# Editing a minibinder against a Cellvibrionales ABM domain-containing protein

The starting design is an 89-residue minibinder for an ABM domain-containing protein from Cellvibrionales. The target sequence shown may be just one domain of that protein.

Target: MATLWCHIEINEGKEQDFEAVMKEMYRRTHAEEPNCVRYEYFRAAKPNKYYCLLSFTDTVAFWEHQASDYHEGFDFAAMIKSLEMEWVDPVEDGSPLIPTVSTDLPKGASDPVKGASELYTVVIQNWWLQHRKA

Starting design: EAEEKFTKEDDRFLDQFFELVEKNAGSNTIKFDFDSYNVPRRANRLMKRMEEAKDDGDDDDLDRDYRRLDNFRRRALELRRERRRRRRR

Predicted structure:
Amino acid sequence: MATLWCHIEINEGKEQDFEAVMKEMYRRTHAEEPNCVRYEYFRAAKPNKYYCLLSFTDTVAFWEHQASDYHEGFDFAAMIKSLEMEWVDPVEDGSPLIPTVSTDLPKGASDPVKGASELYTVVIQNWWLQHRKA
Amino acid sequence: EAEEKFTKEDDRFLDQFFELVEKNAGSNTIKFDFDSYNVPRRANRLMKRMEEAKDDGDDDDLDRDYRRLDNFRRRALELRRERRRRRRR
């Protein structure tokens, strides 16, 4: 399982444009990626702040998602003020998602997928391991 | 003709991408702002063009650019190993 909690800040006045992008990203991810388990956007209480919960069957599936070209045609730089993608560890029996593990790249992975694996590396935290069952 | 398959502008995008890799090495939170958000996507397009172009063999500029990509990738991996060792202390 590869699970991230994303913090998204949008430039003032770009909310409607970005929500159109969110809807298209949601639609394409669920239609085209059978290994997507969760992919959802939320408005925060603060204006211009959003969250995204995303989860994939493994880290390779997540890296393939990040290497995709879905976003061509959107001017994300005009909309996004900041984005933080935080790796999280689902709590056993506190979530239907299973704990985060890192999966090695298969041989023959494309250069874009290799690049994603280098940028979005997960480090399993010692305190996560201390609280997992067994 | 033969326009270069890699340009100096393309080199800048790969440099920016691997700077992000180094900046975020060992971190479980990957951070972007308006300047850096598009860097991974531009680098992905470039890497895809490299894969599509390498069929034809003896392009010295293309071979040089693959060596640069490999060198950048090795550097990023070594930096991550060093940061992980420091965190295990």

The binder's strand pairs with a target strand, with backbone hydrogen bonds running from binder N28, I30 and F32 to target W87, M85 and L83. Its first helix rests on target G115, E118 and L119. Its second stretches from target F76 and I80 to D111 and P112, while its third reaches target D111 and E118.

All structures and binding effects described here are computed, not measured. Each mutant is compared with the working design, the best one so far.

## F34G

This edit is predicted to destabilize the complex severely. Binder F34, early in the second helix, only grazes target A77, I80 and K81, yet the mutant has no reliable pose. Such light contacts do not explain the loss, though flexible glycine may unsettle the helix.

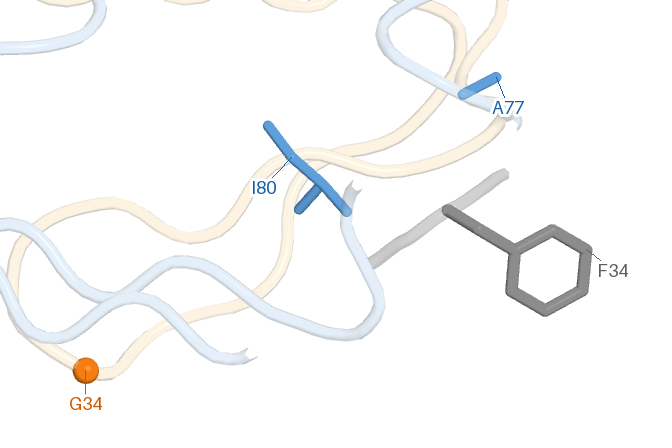
F34G, overlaid on the earlier design's pose near target A77 and I80, with the old side chain gray, the new one orange and target residues blue. The close-ups each come from a single predicted structure, whose polar contacts are dashed; the text goes by what most predictions agree on, which may be fewer bonds.

## I30V/R73S

The modelled interface deteriorates. On the binder's strand, V30 keeps the contacts with target M85, L119 and Y120. In its third helix, R73 forms salt bridges with target D111 and E118, whereas serine offers only a hydrogen bond to D111. The lost charge pairing may matter, but the edits are not separated.

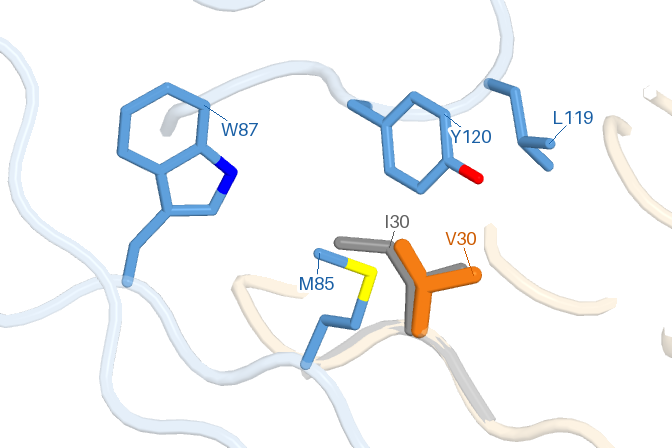
I30V beside target M85, W87, L119 and Y120.

## P40A

P40A is predicted to be helpful and enters the working design. Alanine touches target L119 less than proline does, but binder T29 gains contact with target E84 and E86, and binder F34 with target A77. Proline lacks a backbone NH, so removing it may let the second helix sit more comfortably.

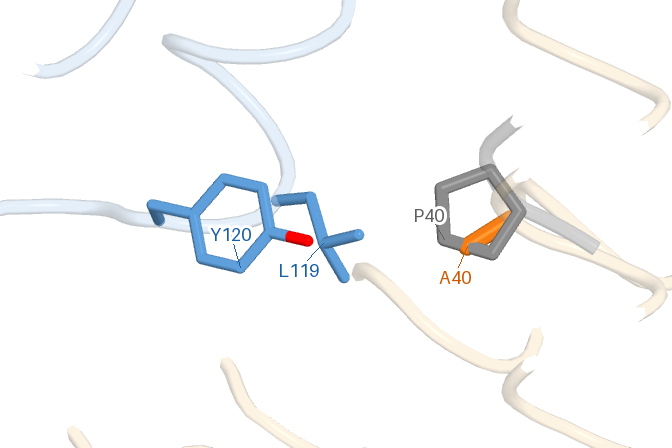
P40A near target L119 and Y120.

## A40V/M50I

This pair is predicted to be harmless, with no gain, and is not kept. In the binder's second helix, valine restores packing against target L119, while isoleucine gives up most of methionine's contact with target D111. The effects could cancel, or both could be small.

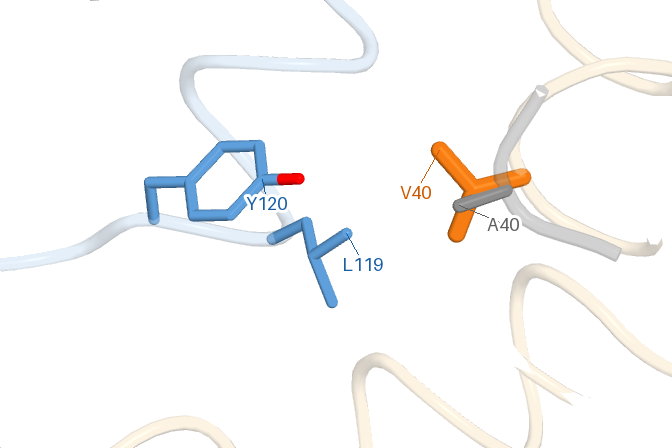
A40V near target L119 and Y120.

## V21E/S27R

The modelled interface deteriorates sharply, leaving no trustworthy pose. Binder V21, in the first helix, lies against target E118 and L119, while S27, in a loop, just brushes target V123. Glutamate beside an acid and a leucine is a plausible cause, although S27R may contribute.

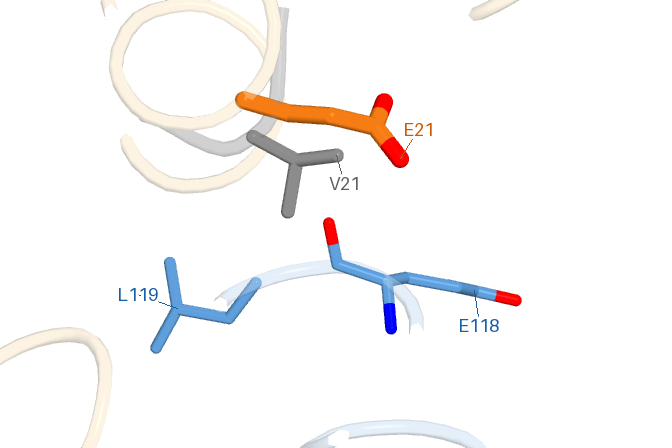
V21E beside target E118 and L119.

## N38R

The predicted stability of the complex is essentially unchanged, so the working design stays. Arginine reaches from the binder's second helix to lie against target A77, which asparagine scarcely touches. Target E118 meanwhile swaps salt-bridge partners, from binder R80 to R73.

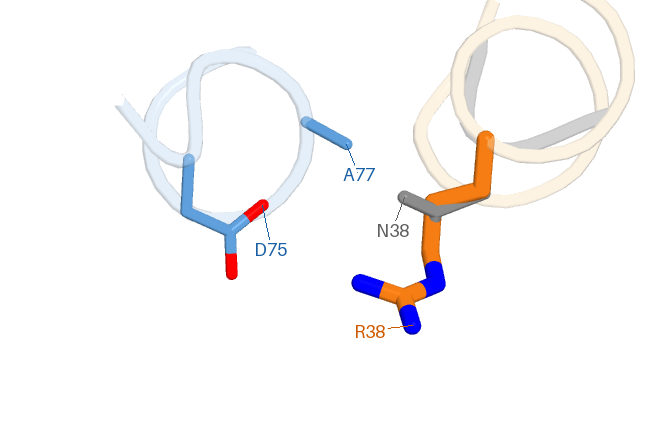
N38R near target D75 and A77.

## N28G/L79R

These edits are predicted to be neutral and are not carried forward. Glycine in the binder's loop keeps the backbone pairing with target W87 but loses asparagine's additional hydrogen bonds to W87 and Q125, suggesting these are dispensable. Binder position 79, in the third helix, has no lasting target contact either way.

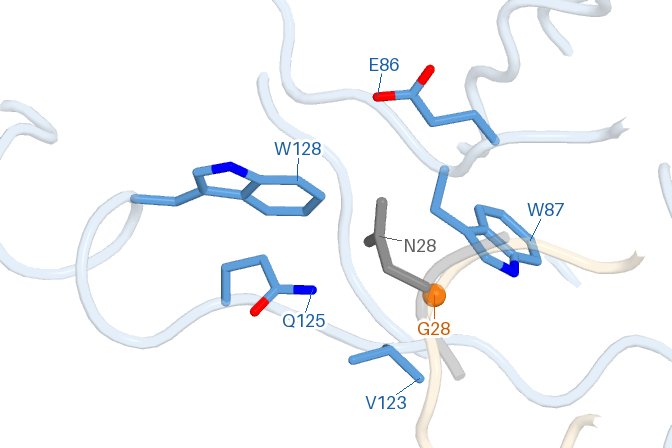
N28G among target E86, W87, V123, Q125 and W128.

## T29V/N44L

The pair is predicted to stabilize the complex and joins the working design. Binder V29, a good strand former, keeps contact with target E86 but not E84. In the second helix, binder N44 hydrogen-bonds to the backbone of target A67, whereas leucine settles against target P112 and G115, a surface that should suit a nonpolar side chain. Binder Y66 also gains a hydrogen bond to target D111. Neither edit can take sole credit.

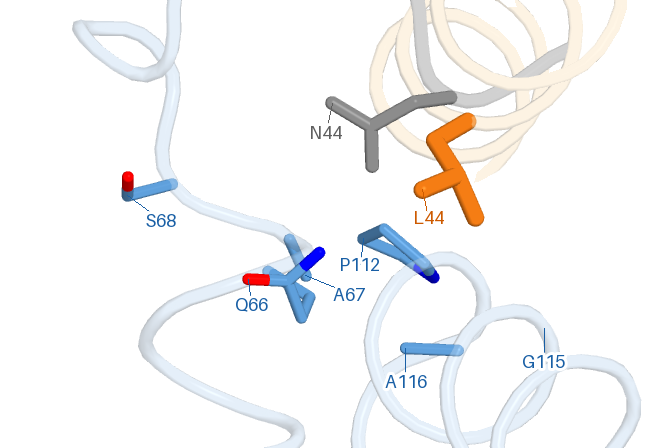
N44L among target Q66, A67, S68, P112, G115 and A116.

## R41Q/E51Q

The modelled interface improves, and this mutant becomes the working design. Both edits lie in the binder's second helix. Q41 gives up arginine's contacts with target Q66 and H71 but stays against G73. Q51 removes a negative charge beside target D111 and hydrogen-bonds to its backbone. Relief of repulsion is a reasonable explanation, although R41Q may share the credit. The gain comes despite binder R73 losing its salt bridge to target D111.

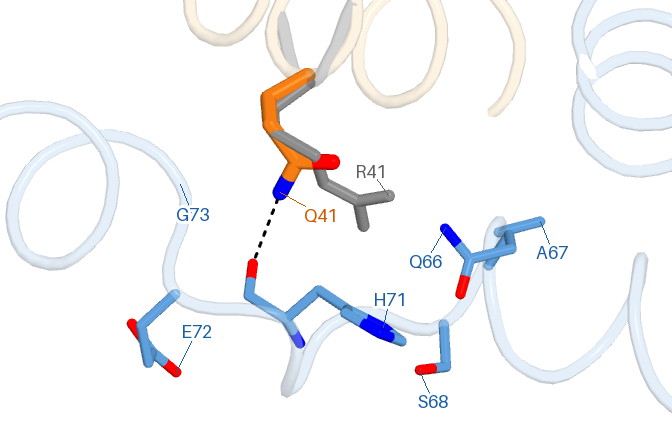
R41Q near target Q66, A67, S68, H71, E72 and G73.

## M47L

M47L is predicted to be very harmful. Binder M47, in the second helix, spans target D111, P112 and G115. Leucine no longer reaches G115, and binder L44 and Y66 lose contact with target P112 and D111, respectively. Methionine's longer, unbranched side chain probably fits this shallow surface better.

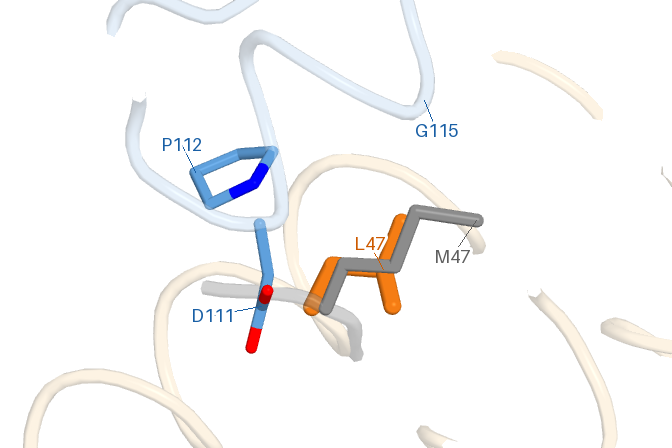
M47L against target D111, P112 and G115.

## D33T/M47L

Together these edits are predicted to destabilize the complex. Binder loop position 33 only skims target I80 and K81 with either side chain. Binder L47 again misses target G115, and L44 again leaves target P112, consistent with the damage from M47L alone.

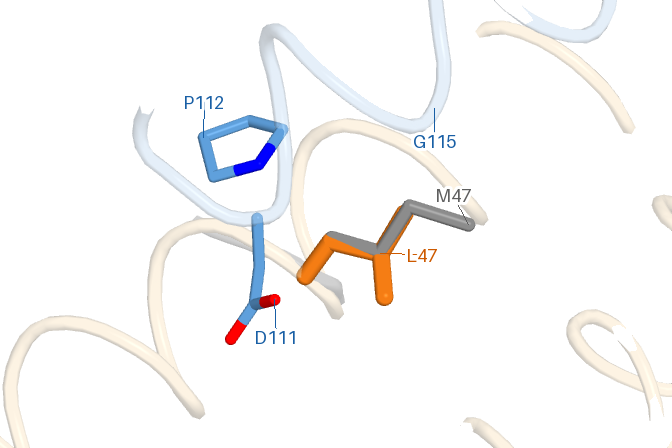
M47L beside target D111, P112 and G115.

## I30L/F34G

The modelled interface worsens. Binder L30 preserves strand pairing with target M85 but loses target L119. Binder F34 packs against target A77 and A78 in the working design, and glycine trades this for a backbone hydrogen bond with target I80. Either loss of nonpolar contact could be responsible.

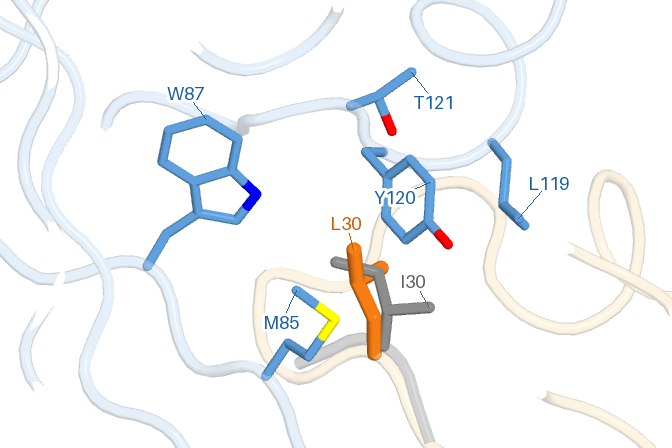
I30L near target M85, W87, L119, Y120 and T121.

## Y37I/R73N

This combination is predicted to be harmful. In the binder's second helix, isoleucine retains tyrosine's contacts with target F76, A77 and I80 but falls short of L83. Binder N73 has no persistent target contact, forfeiting the salt bridge to target E118. Both shortened side chains may contribute.

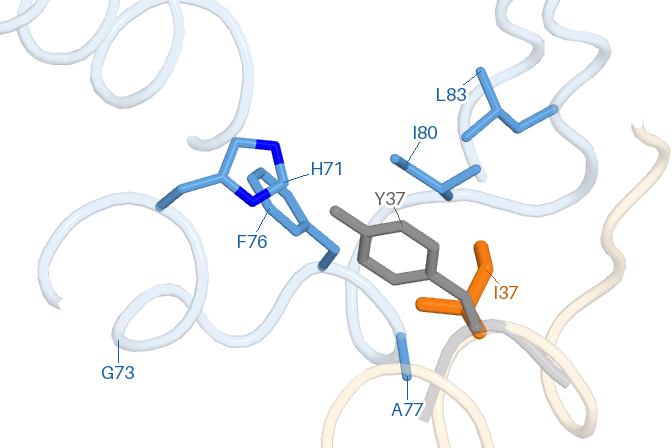
Y37I among target H71, G73, F76, A77, I80 and L83.

## K31L

K31L is predicted to destabilize the complex. Both side chains extend from the binder's strand to lie against target E84, so the contacts do not explain the result. Lysine's positive charge may suit this acidic neighbor even without a salt bridge.

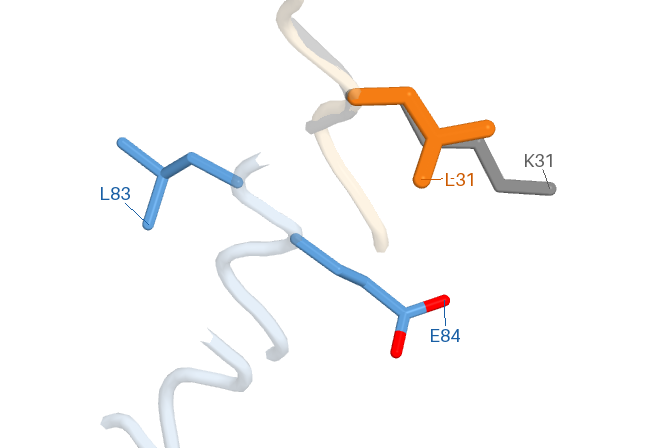
K31L beside target L83 and E84.

## F34G/N38R

The modelled interface deteriorates with this pair. Binder R38 exchanges asparagine's contact with target F74 for a salt bridge to D75 and packing against A77. Binder G34 loses the ring's packing against target A77 and A78. Given their earlier single-edit results, glycine is the likelier cause.

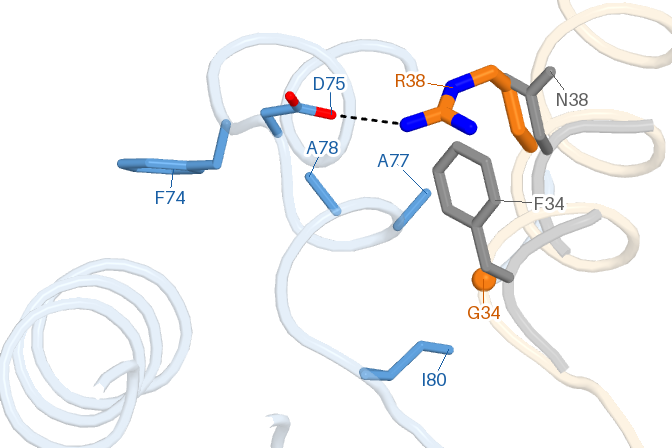
F34G and N38R near target F74, D75, A77, A78 and I80.

## N28P/M47L

The mutant is predicted to form a less stable complex. Binder P28 keeps the backbone pairing with target W87 but loses the hydrogen bond to target V123. Binder L47 once more loses target G115, and L44 loses target P112. M47L could account for the decline, leaving proline's own effect uncertain.

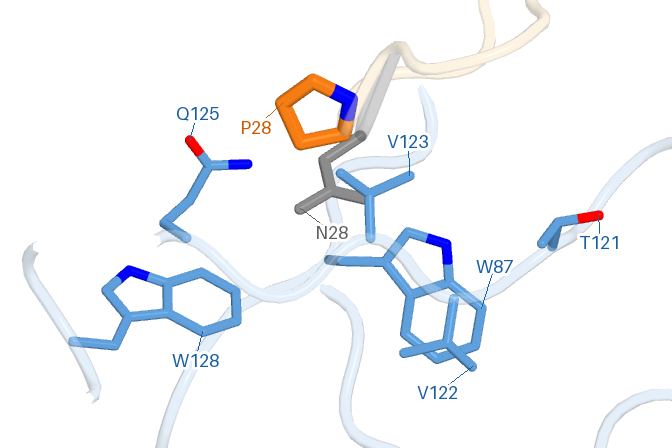
N28P among target W87, T121, V122, V123, Q125 and W128.

## F18S/K31P

These edits are predicted to be harmful. Binder S18, in the first helix, loses a faint contact with target E118. Binder P31 hardly touches target L83 and E84, removes lysine's charge and may distort the strand. The two effects cannot be separated here.

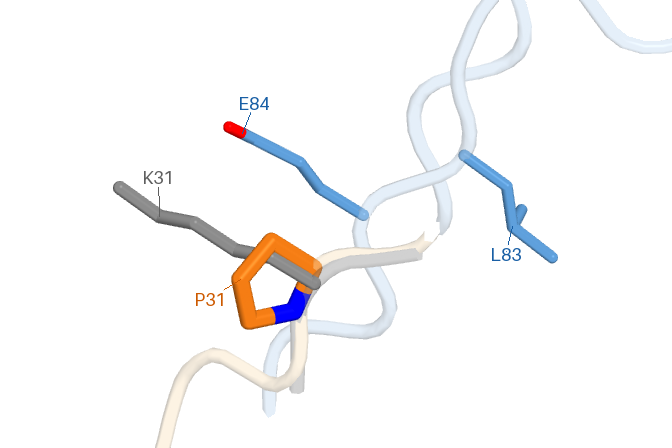
K31P beside target L83 and E84.

## F34A/Q51D

The modelled interface deteriorates. Binder A34 makes only glancing target contacts, so a helix-friendly residue does not appear to replace the ring. Binder D51 keeps glutamine's contacts but puts a negative charge back beside target D111. Either change could be costly.

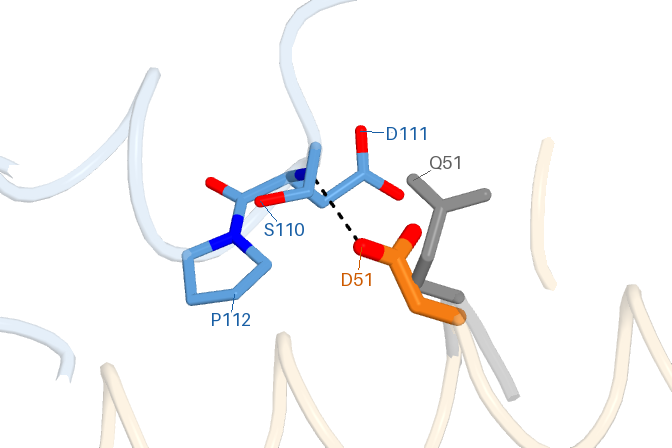
Q51D beside target S110, D111 and P112.

## What this target wants from a binder

The best design overall carries T29V/P40A/R41Q/N44L/E51Q. It has a confidently modelled interface and is predicted to form a much more stable complex than the starting design.

Final design: EAEEKFTKEDDRFLDQFFELVEKNAGSNVIKFDFDSYNVAQRALRLMKRMQEAKDDGDDDDLDRDYRRLDNFRRRALELRRERRRRRRR

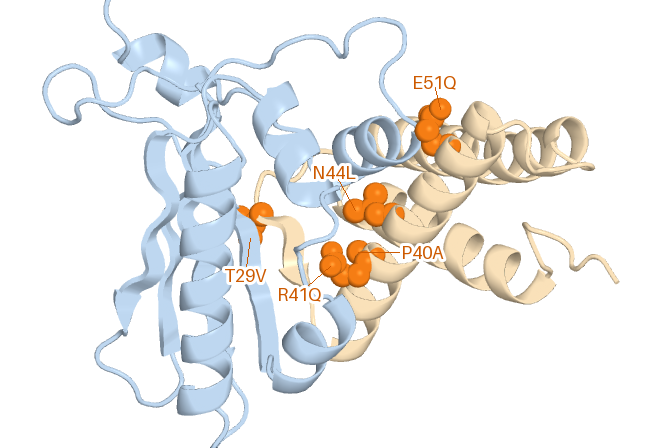
The final complex, with the target pale blue, the binder pale orange and side chains that differ from the start as orange spheres.

The predictions favor a binder strand paired with target L83, M85 and W87, with K31 beside target E84. Nonpolar binder residues F17, V21, I30 and F32 gather around target L119. Aromatic F34 and Y37 on the binder cover the target patch formed by F76, A77, A78, I80 and L83.

Along the binder's second helix, the models prefer alanine to proline at 40 and methionine to leucine at 47. They also favor nonpolar L44 against target P112 and G115, neutral Q51 beside target D111, and, in the third helix, positive R73 near target E118. These last preferences come from paired edits and are less certain, and the separate contributions of binder V29 and Q41 are unknown.

The predictions argue against shrinking binder F34, replacing K31 or placing leucine at 47. More tentatively, they discourage shortening binder Y37 or R73 and putting acidic side chains beside target D111 or E118. Extra contacts alone do not guarantee a predicted gain.